Researcher: The target is a dirigent protein from wheat (Triticum), or possibly one domain of it. The binder is a 68-residue minibinder.

Target sequence: MANFQITPRAAFVESNELNFRSLYLFHTPLGSNQNQSGIIDSNVTTGLGAAVVNNWPICDGPSPGATVVARAQGLHIYAGNWQNTFSITFEVERFKGSTLQVMGISVEEGEWAIVGGTGQFAMATGVIYKKFHEQRSEGNIIELTIHGFCPMVHR

Starting binder: SDFTDEQKLEMAKKMKKFVKKERKKNGGKVDLAKARSAFKAFASSLDVSSRAINRLFVNLMYMFDMSQ

The two are predicted to dock like this:
Amino acid sequence: MANFQITPRAAFVESNELNFRSLYLFHTPLGSNQNQSGIIDSNVTTGLGAAVVNNWPICDGPSPGATVVARAQGLHIYAGNWQNTFSITFEVERFKGSTLQVMGISVEEGEWAIVGGTGQFAMATGVIYKKFHEQRSEGNIIELTIHGFCPMVHR
Amino acid sequence: SDFTDEQKLEMAKKMKKFVKKERKKNGGKVDLAKARSAFKAFASSLDVSSRAINRLFVNLMYMFDMSQ
């Protein structure tokens, strides 16, 4: 027999605040280190339904020798704006295997929403701020600031 | 066949110029049908498949939107 119990909770829930700064996303759609690919070309004149896949490294610095600490992996679909939907999978030992789930739209200087998480970031919410860092011939580098909250996992 | 890395960079340069000009004319907007036609014209002398053309076009249009 199914049970649909809903229990009110206190207004204050203990949470961790995430403040991750000086992260650099390497957006490289061209060249030998290509990390983005078009997968669907829409046949409607508006471009509706065109799709791109990405696997962008997120590094602890903007130089080629910087350490990869996470990867943004997902899909971007044209729906009048480019809808962005991807996971950030952490590789740095402290958070290895934990994820943030991200949604947003492409705008010049914009934000991505954190709509969830897994592992150490379960039930995360928050925002990711994008800041242009450097233009290159093969792509660009975007500085990220991650500001979020997730409930403390009790035991 | 597919674009070489050098061809992709050349196509990106041509499309960047086109997109920049169109944005100035149209208040920051780019007509995707017009852009697709221009891209196909730029690629017309190259021995590349229609699939390669379509995939590169979509990738470049997203790239320009994210870079701005």
């Amino acid at each position: 027999m199914a049970n649909f119990q809903i229990t009110p909770r206190a207004a204050f829930v203990e949470s961790n605040e995430l403040n991750f700064r000086s992260l650099y996303l390497f957006h490289t759609p061209l060249g030998s280190n290509q990390n983005q690919s078009g997968i669907i070309d829409s046949n409607v004149t508006t471009g509706l339904g065109a799709a791109v896949v990405n696997n962008w490294p997120i590094c602890d610095g903007p130089s080629p020798g910087a350490t990869v600490v996470a990867r943004a992996q997902g899909l971007h679909i044209y729906a009048g704006n480019w809808q962005n939907t991807f996971s950030i999978t952490f590789e740095v030992e402290r958070f290895k295997g934990s994820t943030l789930q991200v949604m947003g739209i492409s705008v010049e200087e914009g934000e991505w929403a954190i709509v969830g998480g897994t592992g150490q970031f379960a039930m995360a919410t928050g925002v990711i701020y994008k800041k242009f860092h450097e233009q290159r011939s093969e792509g660009n580098i975007i500085e990220l600031t991650i500001h979020g909250f997730c409930p403390m996992v009790h035991r | 066949s597919d674009f070489t890395d050098e061809q992709k960079l050349e196509m990106a340069k041509k499309m960047k110029k086109f997109v920049k000009k169109e944005r100035k004319k149209n208040g920051g907007k780019v007509d995707l049908a017009k852009a697709r036609s221009a891209f196909k014209a730029f690629a017309s002398s190259l021995d590349v498949s229609s699939r390669a053309i379509n995939r590169l076009f979509v990738n470049l249009m997203y790239m320009f939107d994210m870079s701005q």

Where does it sit?

Modeller: Mainly with its third helix against target strands carrying H27, Q36, V52, W56, H76 and W82, flanked by loops around L30, D41 and E138. Every structure and ranking here comes from computation, not experiment. Each variant is compared with the template, the best design so far.

Researcher: What about K8P with R36L? Binder K8 hydrogen-bonds to target Q34, while R36 forms a salt bridge with target D41 and bonds to the S42 backbone.

Modeller: The variant ranks better and becomes the template. P8 only grazes target L30 and L36 has no steady partner, but binder M61 now meets target G47. Those polar links seem dispensable, though the contacts don't explain the gain.

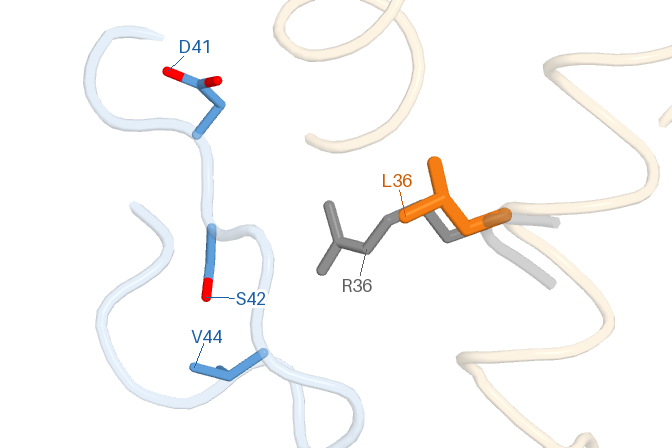
R36L near target D41, S42 and V44, with the old side chain gray, the new one orange and target residues blue. The close-ups each come from a single predicted structure, whose polar contacts are dashed; the discussion ignores those that don't recur across predictions.

Researcher: And L32M, Y62F and M63Y? L32 skims target T45 to G47 and Y78. Y62 sits among target H27, Q36, V52, W56, H76 and W82, bonding to N84. M63 rests on target P29 and L30.

Modeller: Better again, so all three carry forward. M32 packs against target Y78. F62 keeps most of its pocket without the hydroxyl, and Y63 covers target H27, P29 and G139 while bonding to Q135. Aromatic rings plausibly suit both spots, but no swap can take sole credit.

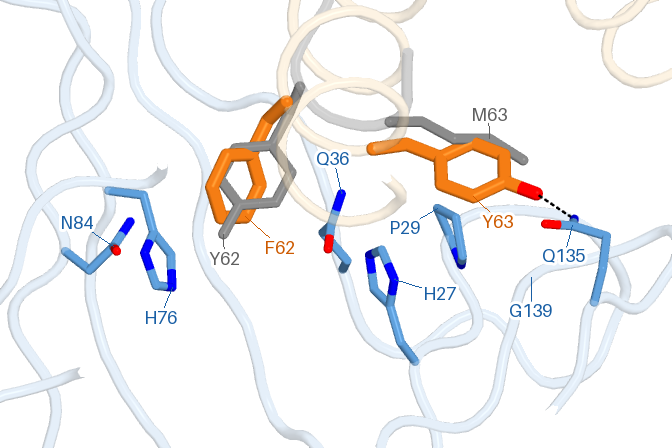
Y62F and M63Y with target H27, P29, H76, N84 and Q135.

Researcher: Then R55Y and L60D? R55 lies along target I39 and bonds to its backbone; L60 leans on target L30.

Modeller: That ranks far worse, with no reliable placement of the binder. Putting a charge against a greasy leucine may be costly, although the tyrosine could also be responsible.

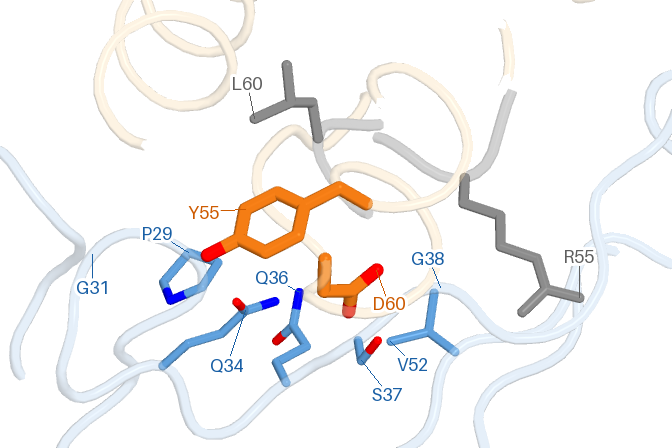
R55Y and L60D overlaid on the template's pose, near target P29, Q36 and G38.

Researcher: How do A33V and N54S fare? A33 touches target T45, and N54 packs against target D41 and hydrogen-bonds to it.

Modeller: They rank better, and the template takes both. V33 brushes the target loop from N43 to G47, S54 stays against D41 without the bond, and binder V58 gains target G38. The helix may settle more snugly, but the contacts give no clear cause.

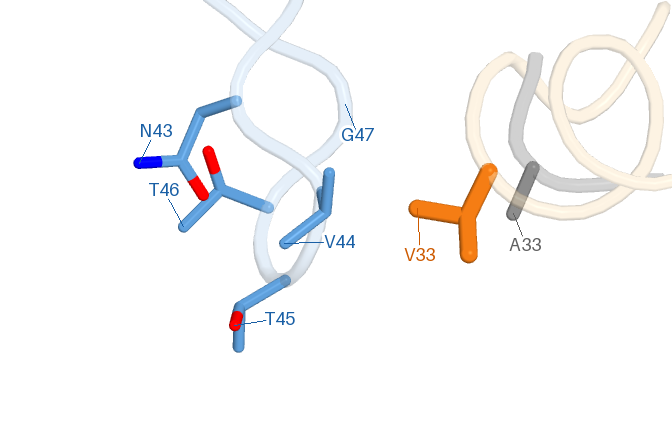
A33V beside the target loop from N43 to G47.

Researcher: Suppose V30A, L36Y and Y63M. Binder V30 is just within reach of target Y78, and L36 of target S42 and V44. Y63 has its ring on target H27, P29 and G139 and its bond to Q135.

Modeller: The ranking is far worse. A30 and Y36 find no lasting partners. M63 contacts target H27, P29 and L30 but gives up G139 and Q135, and binder R55 loses a salt bridge to target D41. Losing the tyrosine is a plausible cause, though not an isolated one.

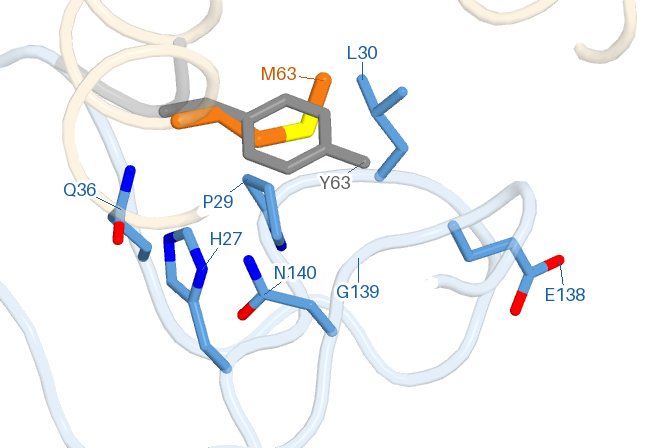
Y63M with target H27, P29, L30 and G139.

Researcher: What of P8L and R55A? P8 grazes target L30. In this template, R55 lies over target G38 and I39, bonds to the I39 backbone and pairs with D41.

Modeller: Far worse. L8 makes no steady contact, A55 hardly reaches target G38, and binder L9 comes off target L30. Alanine cannot hydrogen-bond through its side chain, which may matter, but so may the change in the first helix.

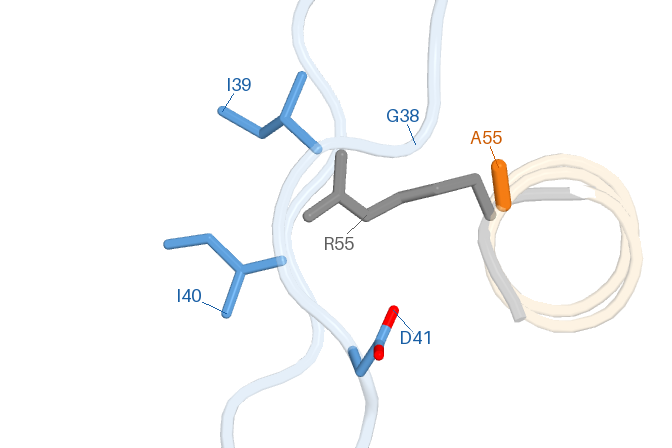
R55A beside target G38, I39, I40 and D41.

Researcher: And R55A with F62L and D65A? R55 holds target G38, I39 and D41, F62 fills the pocket of target Q36, V52, W56, H76 and W82, and D65 rests on W82.

Modeller: This variant ranks worse. A55 again scarcely meets the target, while A65 still touches target W82. L62 loses target Q36 and W56, suggesting that leucine underfills the pocket.

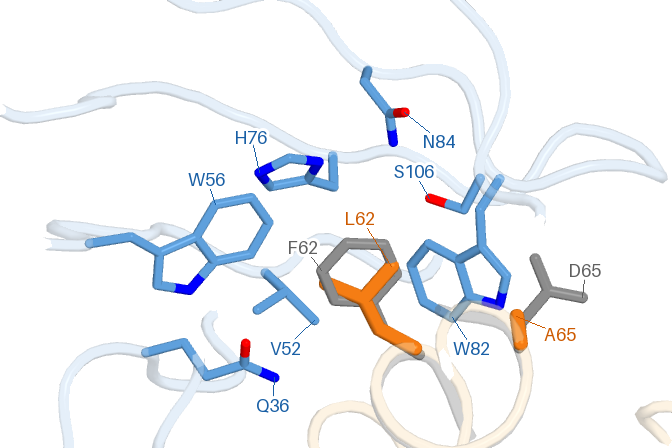
F62L and D65A with target Q36, V52, W56, H76 and W82.

Researcher: What happens with R55K, L56M and F57D? R55 has those same partners; binder L56 and F57 only skim target L30 and S42, respectively.

Modeller: They rank far worse, and the pose becomes uncertain. Lysine keeps the charge, so that alone is not enough. F57 may support the binder's own core, where aspartate would be disruptive, but that is an inference.

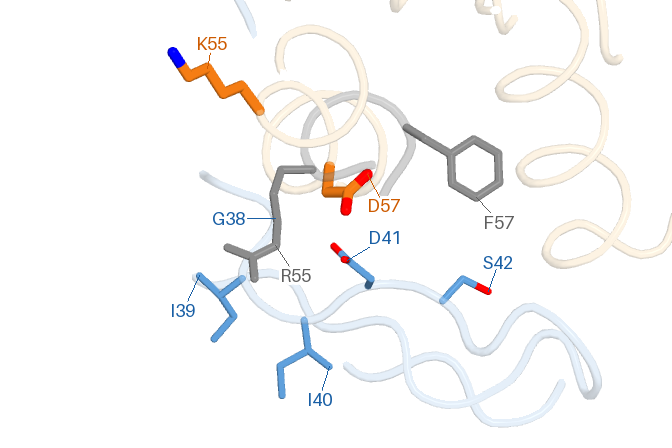
R55K and F57D overlaid on the template's pose, beside target G38 to S42.

Researcher: Consider V58I and Y63L. V58 nestles against target G38, D41 and A50; Y63 spans target H27, P29, G139 and Q135.

Modeller: The pair ranks far worse, leaving no trustworthy pose. Isoleucine might crowd a close fit against small target residues, and leucine lacks tyrosine's ring and hydroxyl. Either could account for it.

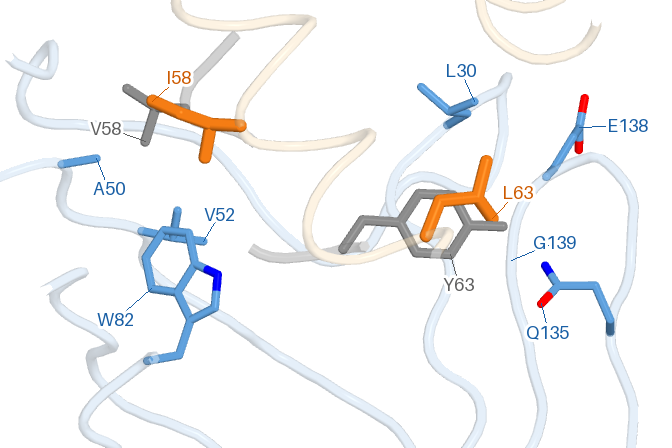
Y63L and V58I with target L30, A50, Q135 and G139.

Researcher: How about K40M, F62P and D65P? Binder K40 brushes target V44, F62 occupies the pocket, and D65 lies on target W82.

Modeller: Far worse, with no dependable binding geometry. Proline lacks the backbone NH that a helix needs, so placing it twice in the main contact helix probably distorts it.

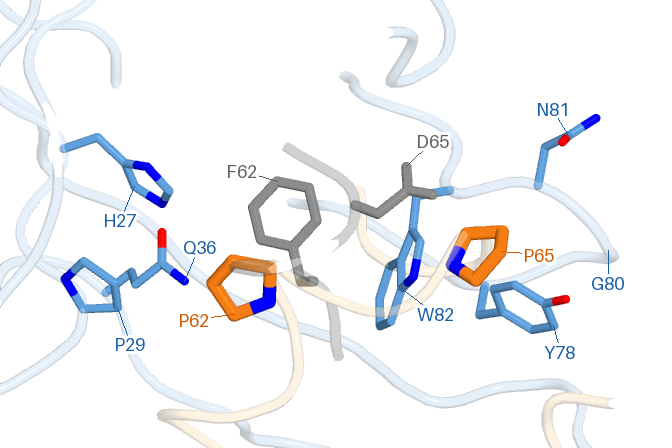
F62P and D65P overlaid on the template's pose, near target H27, Q36 and W82.

Researcher: And M61Q with F62L? M61 is lightly against target W82, which also lines F62's pocket.

Modeller: Together they rank far worse. Q61 packs on target W82, but L62 again misses target Q36 and W56, and binder M66 leaves target H27. The repeated loss points toward an underfilled pocket, though glutamine may contribute.

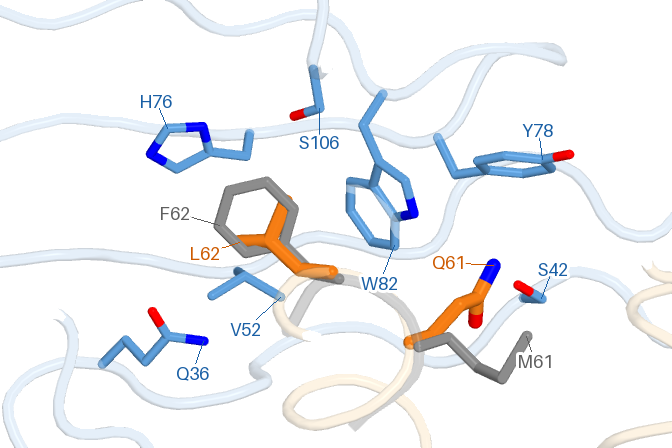
F62L and M61Q with target Q36, V52, H76 and W82.

Researcher: What if F62L comes with N59D? Next to F62's pocket, N59 packs on target Q36 and hydrogen-bonds to both it and the P29 backbone.

Modeller: That also ranks far worse. D59 shifts to target Q34, S37 and G38, with a backbone bond to Q36, and L62 shows the same gaps. Aspartate cannot donate a hydrogen bond as asparagine does, which could explain losing target P29.

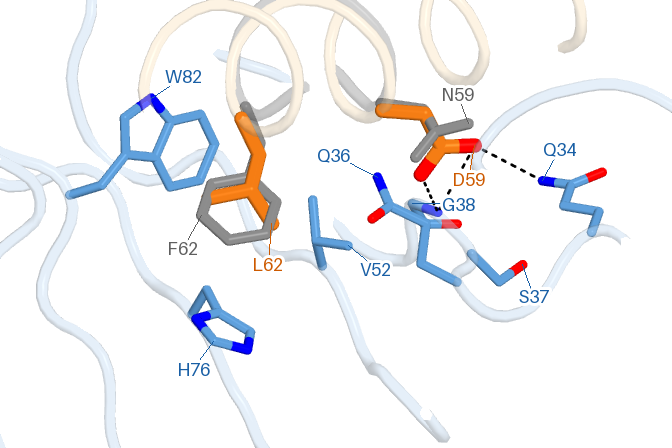
F62L and N59D with target Q34, Q36, G38 and W82.

Researcher: Take N59H, M61L and D65N. N59 links target P29 and Q36, M61 grazes target W82, and D65 packs against it.

Modeller: The variant ranks far worse and has no convincing pose. Histidine may be too bulky for asparagine's niche, but the other swaps cannot be excluded.

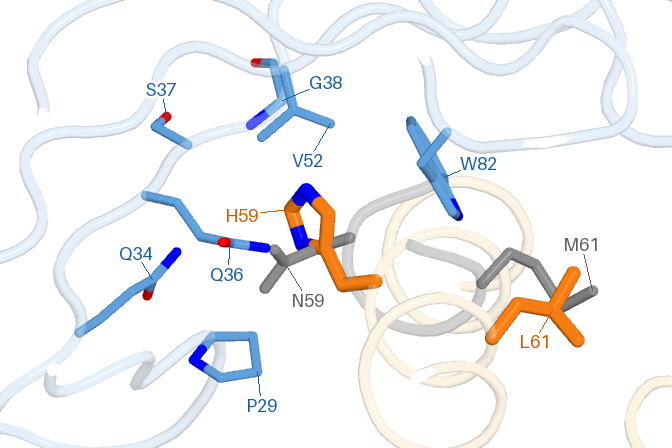
N59H and M61L with target P29, Q36 and W82.

Researcher: And R51K, F57I and L60I? Binder R51 and F57 lie at the fringe, by target D41 and S42 respectively, and L60 contacts target L30.

Modeller: They rank far worse. K51 and I60 keep their contacts and I57 has nothing steady. Elsewhere, binder R55 loses its salt bridge and V58 leaves target G38. Isoleucine branches close to the backbone and might disturb the helix's packing; the direct contacts explain little.

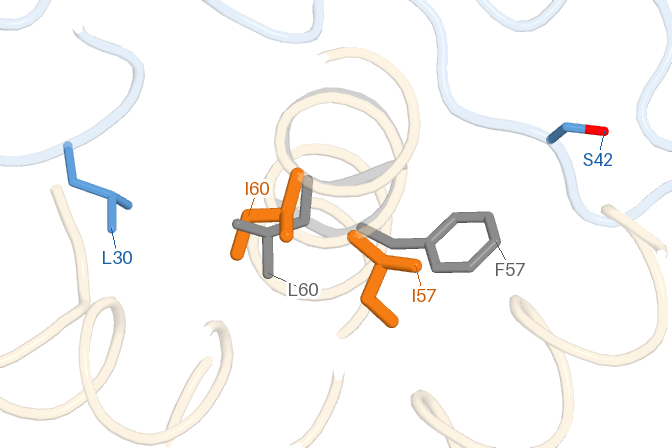
L60I and F57I with target L30 and S42.

Researcher: What do N59M and F62W do? N59 bonds to target P29 and Q36, and F62 reaches across the pocket to target W56.

Modeller: The result is far worse, with the binder's position unresolved. Methionine gives up the amide's hydrogen bonds, and tryptophan may overfill the pocket.

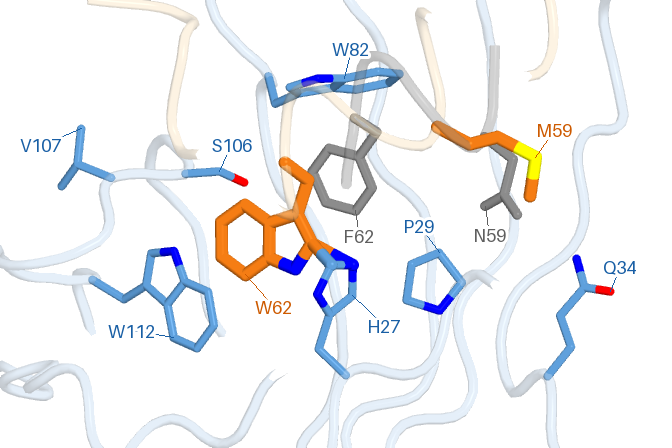
F62W and N59M with target H27, P29, W82 and W112.

Researcher: Now L9F and R55S? L9 touches target L30 and E138; R55 engages target G38, I39 and D41.

Modeller: It ranks about the same, so the template stays. F9 adds target G31, and S55 bonds to the target G38 backbone. Serine may substitute for arginine's hold on this strand in a way alanine cannot, unless F9 is offsetting a loss.

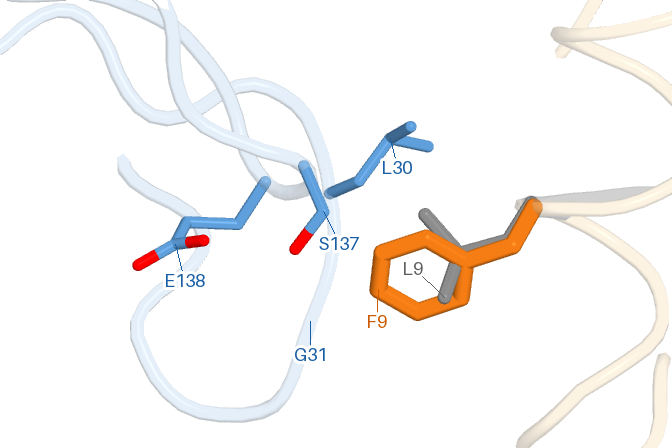
L9F with target L30, G31, S137 and E138.

Researcher: And A12D with S67E? A12 sits just off target L30, and S67 hydrogen-bonds to target N140.

Modeller: These rank far worse, and no pose is predicted with confidence. Aspartate beside target L30 could be unfavorable, and glutamate might be repelled by nearby target E108.

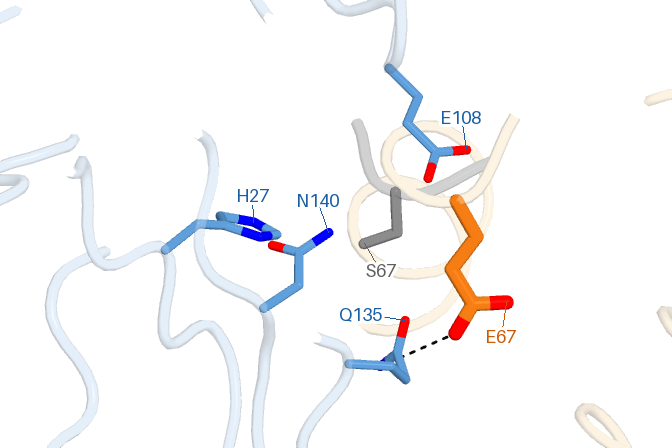
S67E with target H27, E108, Q135 and N140.

Researcher: What about R55S with D65S? R55 runs along target G38, I39 and D41, and D65 lies against target W82.

Modeller: The ranking is essentially level, and neither swap is kept. S55 again bonds to the target G38 backbone. S65 retains target W82 and bonds to S106, while binder S67 loses target N140. Serine holding up with different partner swaps suggests that the salt bridge is optional.

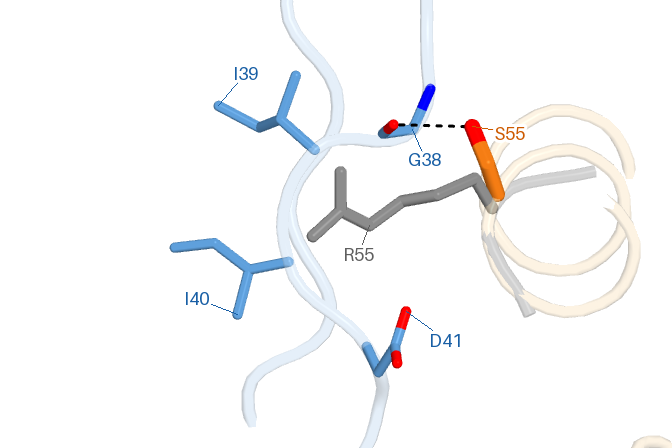
R55S beside target G38, I39, I40 and D41.

Researcher: How do M32Q, N59G and Y63W compare? M32 packs against target G47 and Y78, N59 bonds to target P29 and Q36, and Y63 covers target H27, P29 and G139, bonding to Q135.

Modeller: They rank far worse. Q32 keeps its partners, and W63 spreads onto target L30 and E138, bonding to N140 instead of Q135. G59 hardly meets target Q36. The broader ring evidently doesn't rescue the variant, and glycine probably both removes an anchor and loosens the helix.

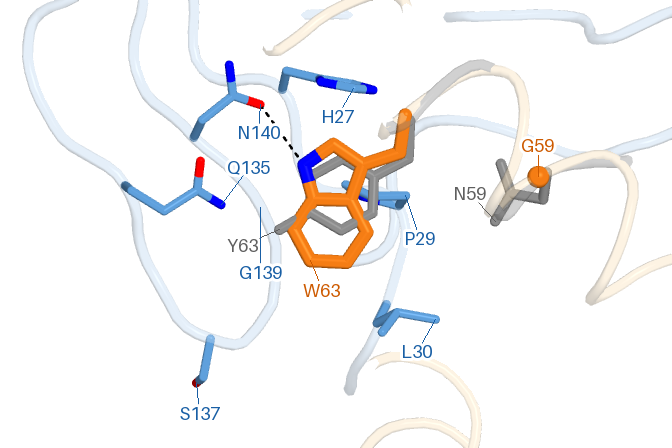
Y63W and N59G with target H27, P29, L30, Q135 and N140.

Researcher: Which design comes out best overall?

Modeller: The template carrying K8P, L32M, A33V, R36L, N54S, Y62F and M63Y. It ranks far better than the start, and its predicted interface is confident.

Final binder: SDFTDEQPLEMAKKMKKFVKKERKKNGGKVDMVKALSAFKAFASSLDVSSRAISRLFVNLMFYFDMSQ

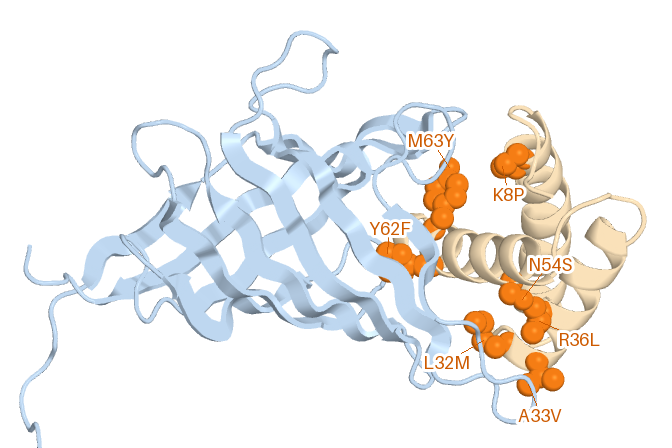
The final complex, target pale blue and binder pale orange, with side chains that differ from the start as orange spheres.

Researcher: So what does this target want from a binder?

Modeller: The predictions favor an intact third helix with phenylalanine at 62, in the pocket of target V52, W56, H76 and W82, and tyrosine at 63, over target H27 and P29 and bonded to Q135. They favor asparagine at 59 for target P29 and Q36, a compact valine at 58, and arginine or serine at 55 to bond to the target backbone at I39 or G38. Around these, binder L9 and L60 cover target L30, M32 meets target Y78, and M66 meets target H27, W56 and W112. Position 65 accepts aspartate or serine.

They disfavor prolines in that helix, acidic residues facing target L30, leucine or tryptophan at 62, alanine at 55, and replacing N59, Y63 or F57. Because the swaps come in groups, each of these preferences is an inference.